User: The target is 4-hydroxybenzoyl-CoA thioesterase from Actinomycetes.

Target sequence: MTATTDPGDHFAYRHTVAFAETDLCGTADYVTYMNWQGRCRREFLREAFGLAEEGADGTRLFTLQVDCELLEVVKALDQLSIRMRVADIGHTEFDLVFEYVKEDGEVLVARGRQRVAVMSGPPTAPVPALIPDVLARALALYAAGSRPSAGRQI

Starting minibinder: MIEISAREIVEPFRDEDGERVRVTIEPYSRRSGRLLMRITITFRRKYLPRARQQVAALIRRLLR

A model of the two together, with the target as the first chain:
């Protein structure tokens, strides 16, 4: 089950909590929650249009801000749906908004947000770059207030 | 290698979910003074002792 209350306007990444992701108390730490945002983002980029975060044209994604709000702890073997939407799409930056749902009982366990910038140029002097059209179209599929269409045809 | 310093801001507050804490970590380049990114983590106050250890570990990794 990928979504229950907000069909077609979010990307869902499913993850089963690994034992290696938990500490001596048996629960995942907050760094792990942030890593799951990164995994969800990577899967979105790969599944939507086959792109890695570092594009063949030399454009890259920089994470300017990461927010994570922990509501409930999670344990090994918990099955999570990490649901991502897109917000505040600018010319060179956009936000990713995350909800972490434990699928057993549909319990919201965390929220997250990232501000992401598109950059180009040398690694020592990166400059803002326009969001490539392919990425902009993929982002638009998950923007708030948009109805999904046959997104796999884009 | 970039030399990095970090600013840590700890903000307790109360809302509809009870007593909570927001921790913001701002790593910046010592050479240029530029903020590299902003990391914000919010959790229930009861998790503060455990979260403090995790924040300290994160800051130590950023400062290497």
């Amino acid at each position: 089950m990928t979504a229950t209350t907000d069909p077609g306007d979010h990307f869902a990444y499913r993850h089963t909590v690994a034992f290696a992701e938990t500490d001596l108390c048996g629960t995942a730490d907050y760094v792990t929650y942030m890593n799951w945002q990164g995994r969800c983002r990577r899967e979105f980029l790969r599944e939507a249009f086959g792109l890695a975060e570092e594009g063949a044209d030399g454009t890259r994604l920089f994470t300017l801000q990461v927010d994570c709000e922990l509501l409930e702890v999670v344990k090994a073997l918990d099955q999570l749906s990490i649901r991502m939407r897109v917000a505040d799409i600018g010319h060179t930056e956009f936000d990713l908004v995350f909800e972490y749902v434990k699928e057993d009982g549909e319990v919201l366990v965390a929220r997250g947000r990232q501000r992401v910038a598109v950059m180009s140029g040398p690694p020592t002097a990166p400059v803002p770059a326009l969001i490539p059209d392919v990425l902009a179209r993929a982002l638009a599929l998950y923007a708030a207030g948009s109805r999904p269409s046959a997104g796999r045809q884009i | 290698m970039i030399e990095i310093s970090a600013r840590e801001i700890v903000e307790p507050f109360r809302d509809e979910d009870g007593e909570r804490v927001r921790v913001t970590i701002e790593p910046y380049s010592r050479r240029s003074g530029r903020l590299l990114m902003r990391i914000t983590i919010t959790f229930r106050r009861k998790y503060l002792p455990r979260a403090r250890q995790q924040v300290a570990a994160l800051i130590r990794r950023l400062l290497r």

Advisor: Every structure and binding effect described here is computed, not measured.

User: The first trial is I39T+I41M in the binder. What happens?

Advisor: Predicted binding is weaker. In the binder's third strand, both positions still touch target M34, and position 41 also keeps target Y30. Threonine may suit this greasy patch less well, but binder R44 also loses its links to target L71 and E72.

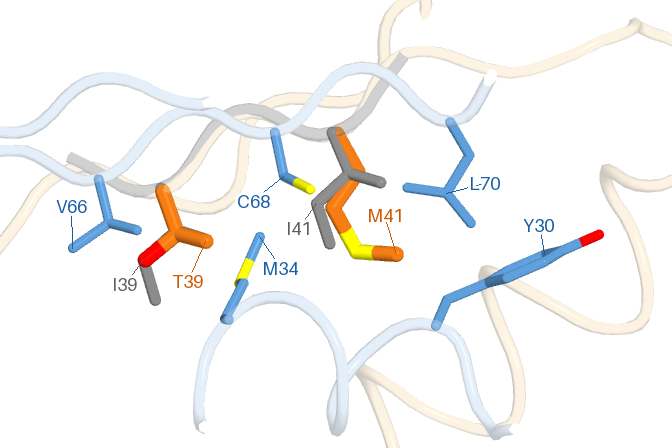
I39T+I41M near target Y30 and M34, with old side chains gray, new ones orange and target residues blue. Throughout, dashed lines are the polar contacts of just the one model drawn; only those that persist from model to model count as bonds in the text.

User: What about L36V+R38Y+R50K?

Advisor: This is expected to be a much weaker binder. Loop residue 36 loses a marginal contact with target T63. Strand residue 38 keeps its backbone pairing, and helix residue 50 keeps its salt bridge to target D23, losing only a hydrogen bond to target T27's backbone. These small changes hardly explain the drop.

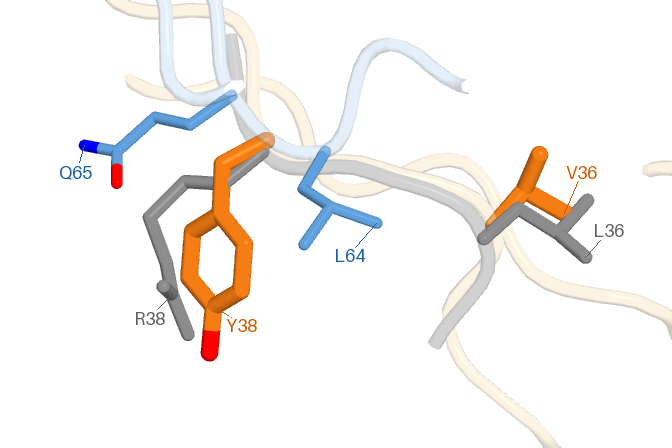
L36V+R38Y beside target L64 and Q65.

User: And L36W+I39T+Y47R?

Advisor: It is predicted to bind far worse. Binder W36 only grazes target L64, and T39 stays against target M34. Helix residue 47 trades packing on target V73 for a hydrogen bond to target Y30. I39T recurs here, making it a suspect, though it is not isolated.

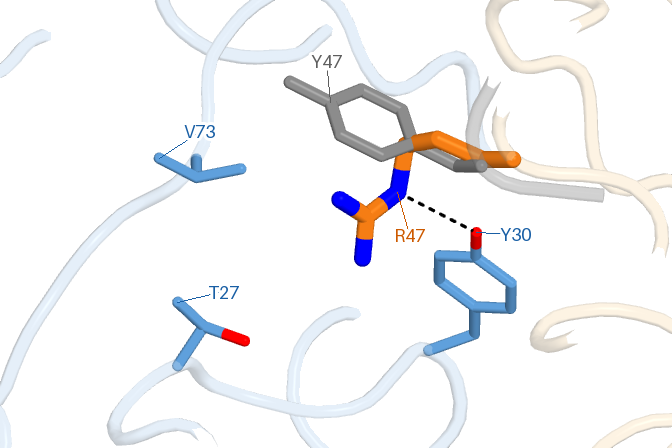
Y47R among target T27, Y30 and V73.

User: How does L36H+R38H+V55A fare?

Advisor: It is a far poorer predicted binder, with no reliable placement on the target. Previously, binder R38 lay against target Q65 and helix residue V55 against target Y30; their replacements' contacts cannot be read.

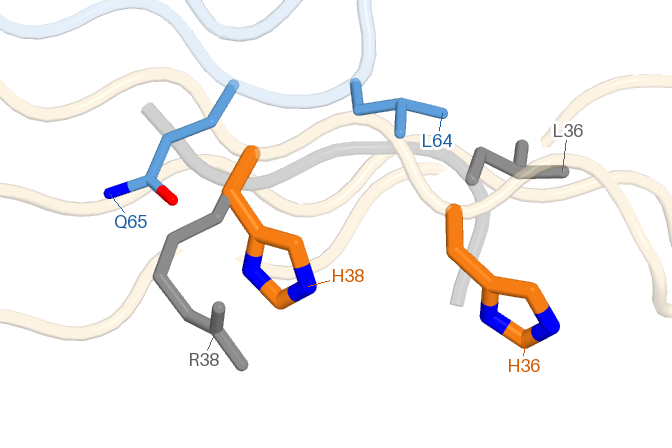
L36H+R38H with target L64 and Q65.

User: What does D17F+V55I do?

Advisor: The pair is computed to be strongly unfavorable. It removes a negative loop charge near target E69 and enlarges the side chain against target Y30, but the modelled complex is too uncertain to show a cause.

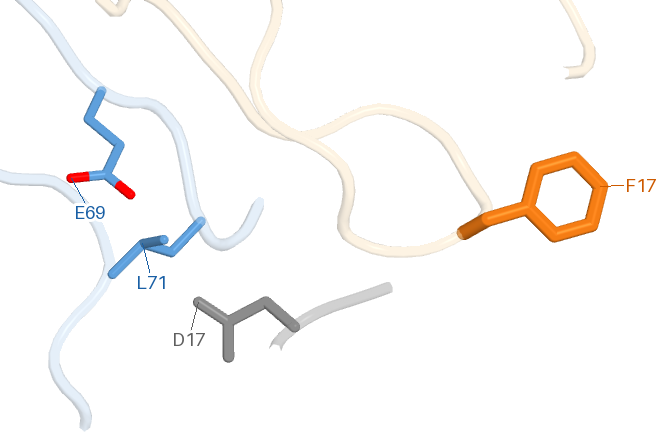
D17F laid onto the earlier design's pose, near target E69 and L71.

User: And Y47D+R50E?

Advisor: Predicted binding is weaker, so the start remains the running best. Neither acidic replacement holds a steady contact. Packing on target V73 and bonds to target D23 and T27 disappear, as does binder R44's salt bridge to target E72.

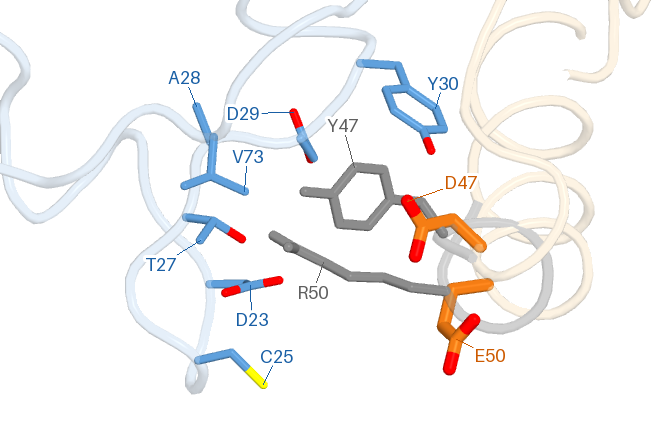
Y47D+R50E with target D23, T27 and V73.

User: What comes of D17R+V55T?

Advisor: It is predicted to bind better and becomes the running best. Binder R17 removes the like-charge pairing with target E69 and rests on target L71, albeit near target R111's positive charge. Binder T55, similar to valine in size, exchanges packing on target Y30 for an added hydrogen bond to it. Either change could outweigh binder R44's lost contacts.

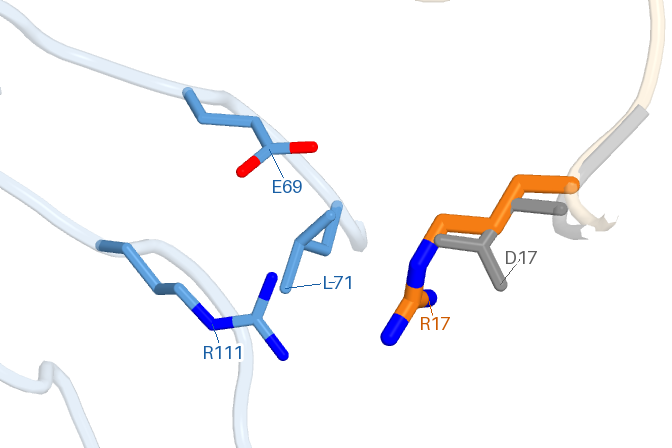
D17R near target E69, L71 and R111.

User: How about R20K+R34W?

Advisor: This is a poorer predicted binder. In the second strand, K20 keeps the salt bridge to target E69, while loop residue 34 still makes no lasting contact. Binder D15 now sits near target E69, so repulsion may contribute, although other contacts are gained.

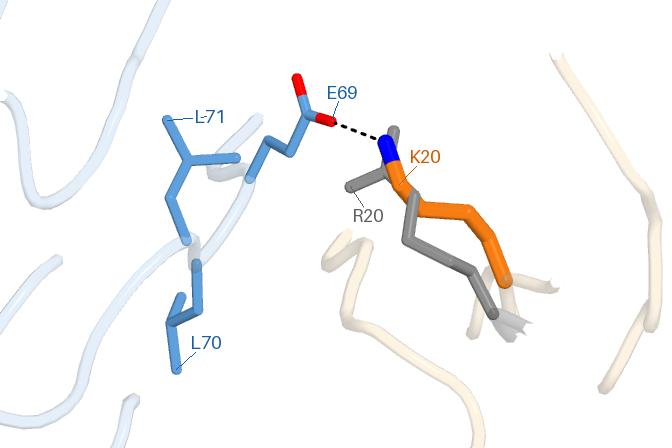
R20K beside target E69, L70 and L71.

User: What happens with T55Y+L58Y?

Advisor: Predicted binding is about the same, and neither replacement is kept. Helix residue 58 goes from grazing target Y30 to packing against target V31, while position 55 gives up its hydrogen bonding to Y30. Gains and losses may cancel.

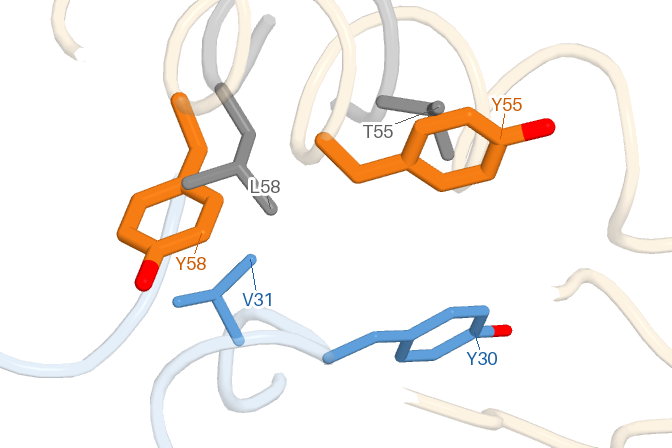
T55Y+L58Y beside target Y30 and V31.

User: And T40V+R50E+A57R?

Advisor: This is expected to be a stronger binder, and all three carry forward. Strand residue 40 keeps its backbone pairing with target V66 and C68, and packs against target D67 instead of hydrogen bonding to it. In the helix, position 50 releases target D23 and T27, while the previously idle position 57 forms a salt bridge with target D29, perhaps compensating. Binder R38 also gains a hydrogen bond to target Q65.

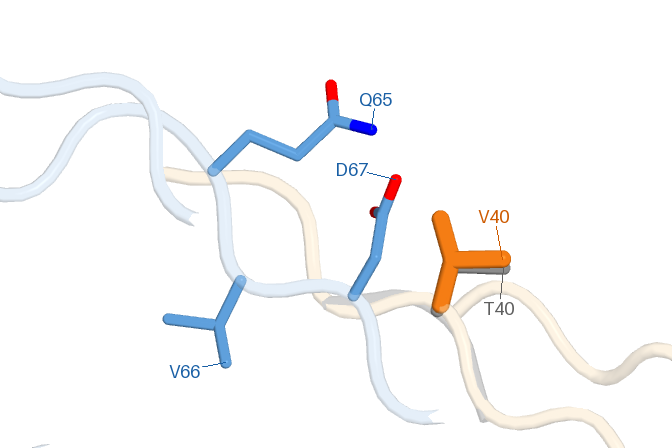
T40V beside target Q65, V66 and D67.

User: What about R20K+R38Q?

Advisor: The pair is computed to be unfavorable. Binder K20 still pairs with target E69, and Q38 retains arginine's contacts, including those to target Q65. As in the earlier R20K trial, binder D15 approaches target E69, again suggesting repulsion.

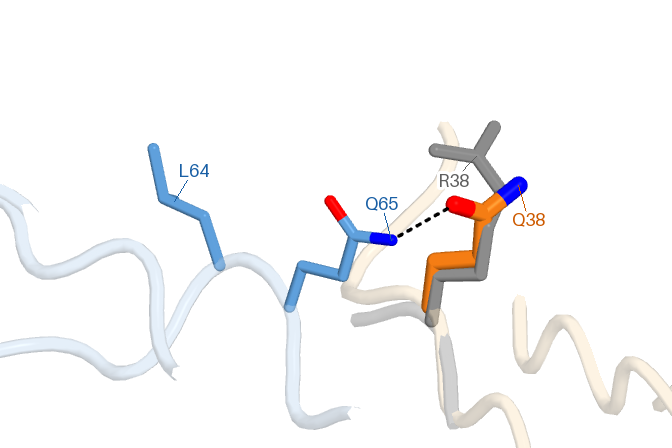
R38Q beside target L64 and Q65.

User: How does M37L+I41V do?

Advisor: Predicted binding is essentially unchanged, and the running best stays. Loop residue 37 loosens against target L64, and the shorter V41 keeps target Y30 but loses target M34. Some lost packing seems tolerable here.

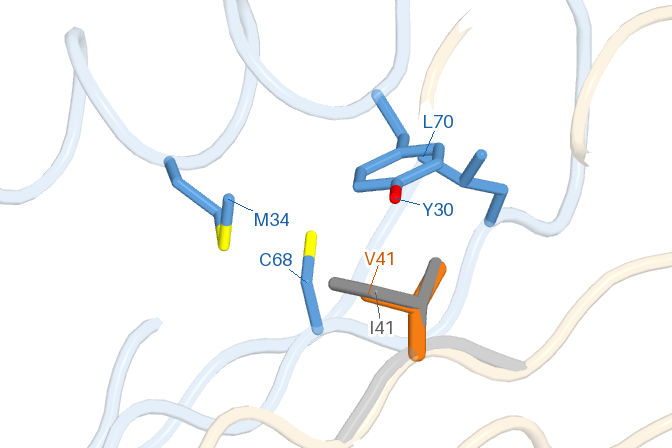
I41V among target Y30, M34, C68 and L70.

User: And M37Y+A51M?

Advisor: Predicted binding is stronger, making this the running best. Binder Y37 lies against target L64 as methionine did. In the helix, M51 keeps alanine's contact with target Y30 and also reaches target L70. That added nonpolar packing plausibly helps, though neither replacement is tested alone.

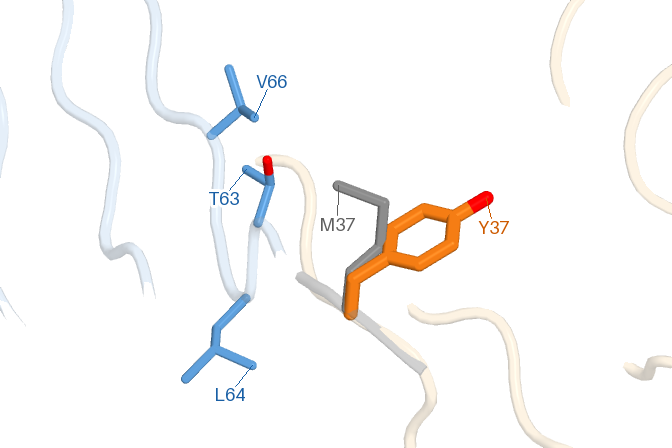
M37Y near target T63, L64 and V66.

User: What does V21G+Y37L give?

Advisor: It is computed to be roughly neutral and is not kept. Strand residue 21 has no steady target contact either way. Binder L37 spreads from target L64 onto T63 and Q65, while binder R38 loses its hydrogen bond to target Q65, one of several shifts that may balance out.

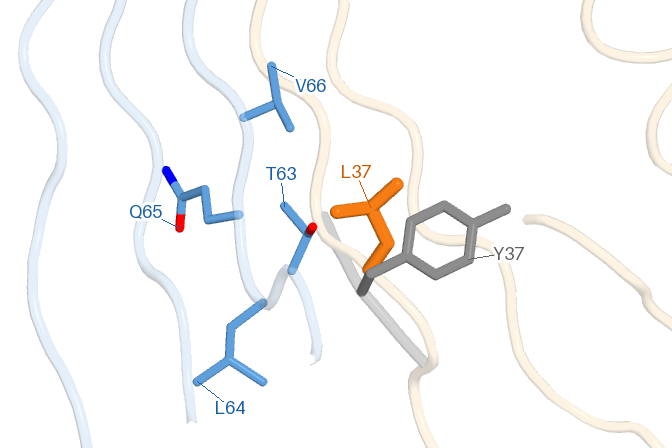
Y37L along target T63, L64, Q65 and V66.

User: What about F43M+E50V+L58E?

Advisor: It is predicted to bind much worse. Strand residue 43 leaves target L70 for target Y30, and binder V50 merely brushes target D23. Binder E58 keeps target V31 but loses Y30, and binder Q54 loses contacts with target D29 and Y30. A charge against this nonpolar patch may unsettle the helix, and losing phenylalanine could add to the cost.

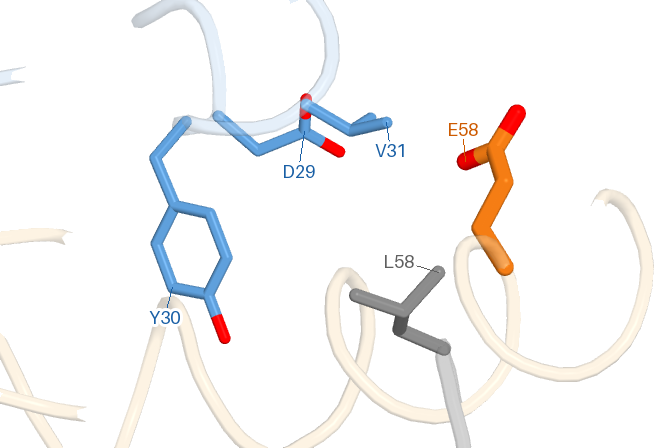
L58E near target D29, Y30 and V31.

User: And Y47F+T55Q?

Advisor: Predicted binding is much weaker. Binder F47 sits more firmly on target V73, while Q55 touches target Y30 without threonine's hydrogen bond. That loss alone is an incomplete explanation, since T55Y+L58Y also gives up the bond with little predicted effect.

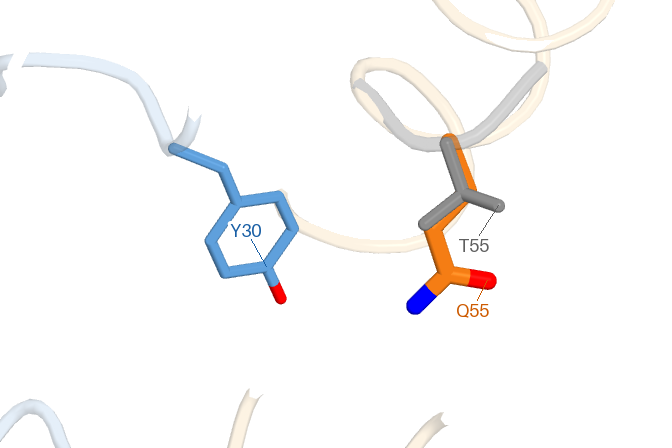
T55Q beside target Y30.

User: How does Y37Q+Q54H turn out?

Advisor: This is a much poorer predicted binder. Position 37 swaps packing on target L64 for a hydrogen bond to target T63's backbone. Helix residue 54 still touches target D29 and Y30 but bonds to neither, perhaps because histidine's ring cannot match the geometry of glutamine's amide.

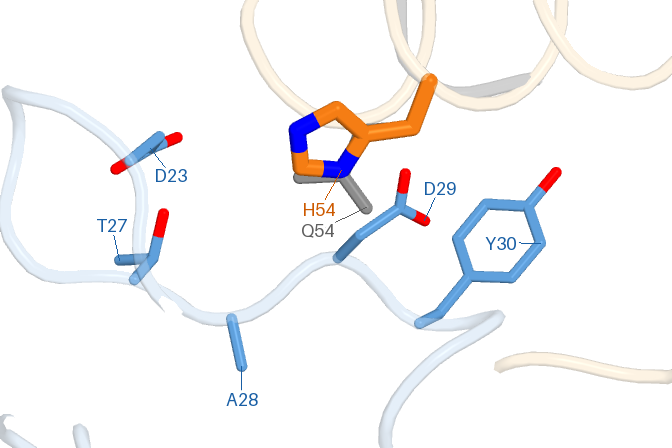
Q54H near target D29 and Y30.

User: What happens with I39V+Y47D?

Advisor: It is expected to bind about equally well, leaving the running best in place. Binder V39 preserves nonpolar contact with target M34, and D47 loses only a faint touch on target V73. Tyrosine at 47 appears dispensable in this design.

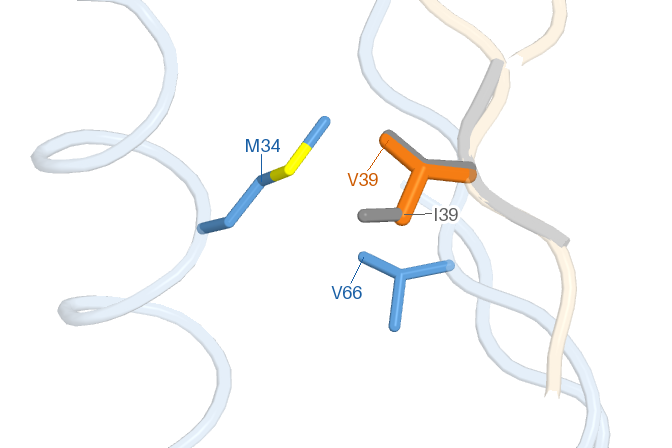
I39V beside target M34 and V66.

User: And I25A+R38L?

Advisor: The pair is computed to be highly unfavorable, and no trustworthy bound arrangement emerges. Beforehand, second-strand residue I25 grazes target Y30, and binder R38 hydrogen bonds to target Q65. Leucine's side chain cannot make that bond, and alanine might weaken the binder's fold, but both explanations are conjecture.

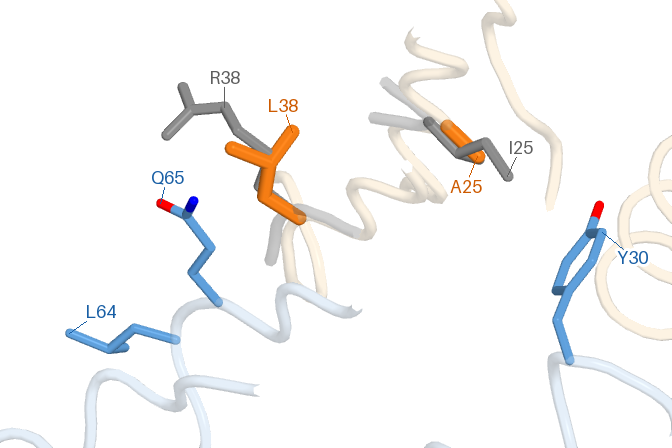
I25A+R38L with target Y30, L64 and Q65.

User: Which design is best overall?

Advisor: The one carrying D17R+M37Y+T40V+R50E+A51M+V55T+A57R. It is predicted to bind far better than the start, with a confidently modelled interface.

Final sequence: MIEISAREIVEPFRDERGERVRVTIEPYSRRSGRLLYRIVITFRRKYLPEMRQQTARLIRRLLR

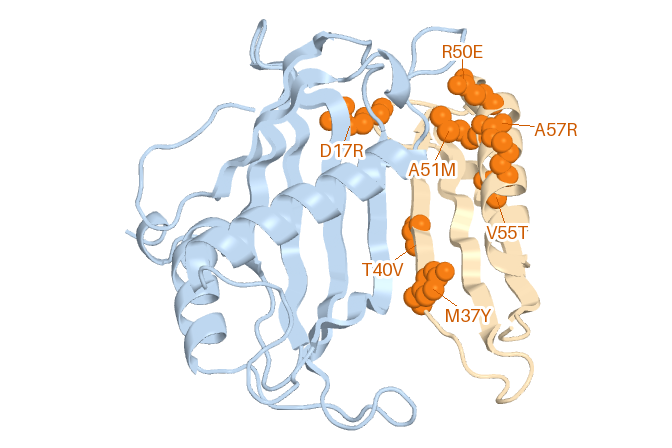
The final complex, with the target pale blue, the binder pale orange and side chains that differ from the start as orange spheres.

User: What does this target want from a binder?

Advisor: The predictions favor a strand whose positions 38, 40 and 42 pair with the backbone of target L64, V66, C68 and L70. Around it, they favor hydrophobic side chains: binder Y37 on target L64, isoleucine or valine at 39 and 41 on target M34 and Y30, binder F43 and M51 on target L70, and binder L58 on target Y30 and V31.

Among polar contacts, they favor binder Q54 bonding to target D29 and Y30, binder T55 to target Y30, and arginines at 20, 38 and 57 facing target E69, Q65 and D29, respectively. Binder R17 takes the place of an acid near target E69.

They lean against acids near target E69 and, in the binder, against threonine at 39, lysine at 20, histidine at 54, glutamine at 55, glutamate at 58 and every tested replacement of R38. Because replacements always come in groups, each of these preferences is an inference.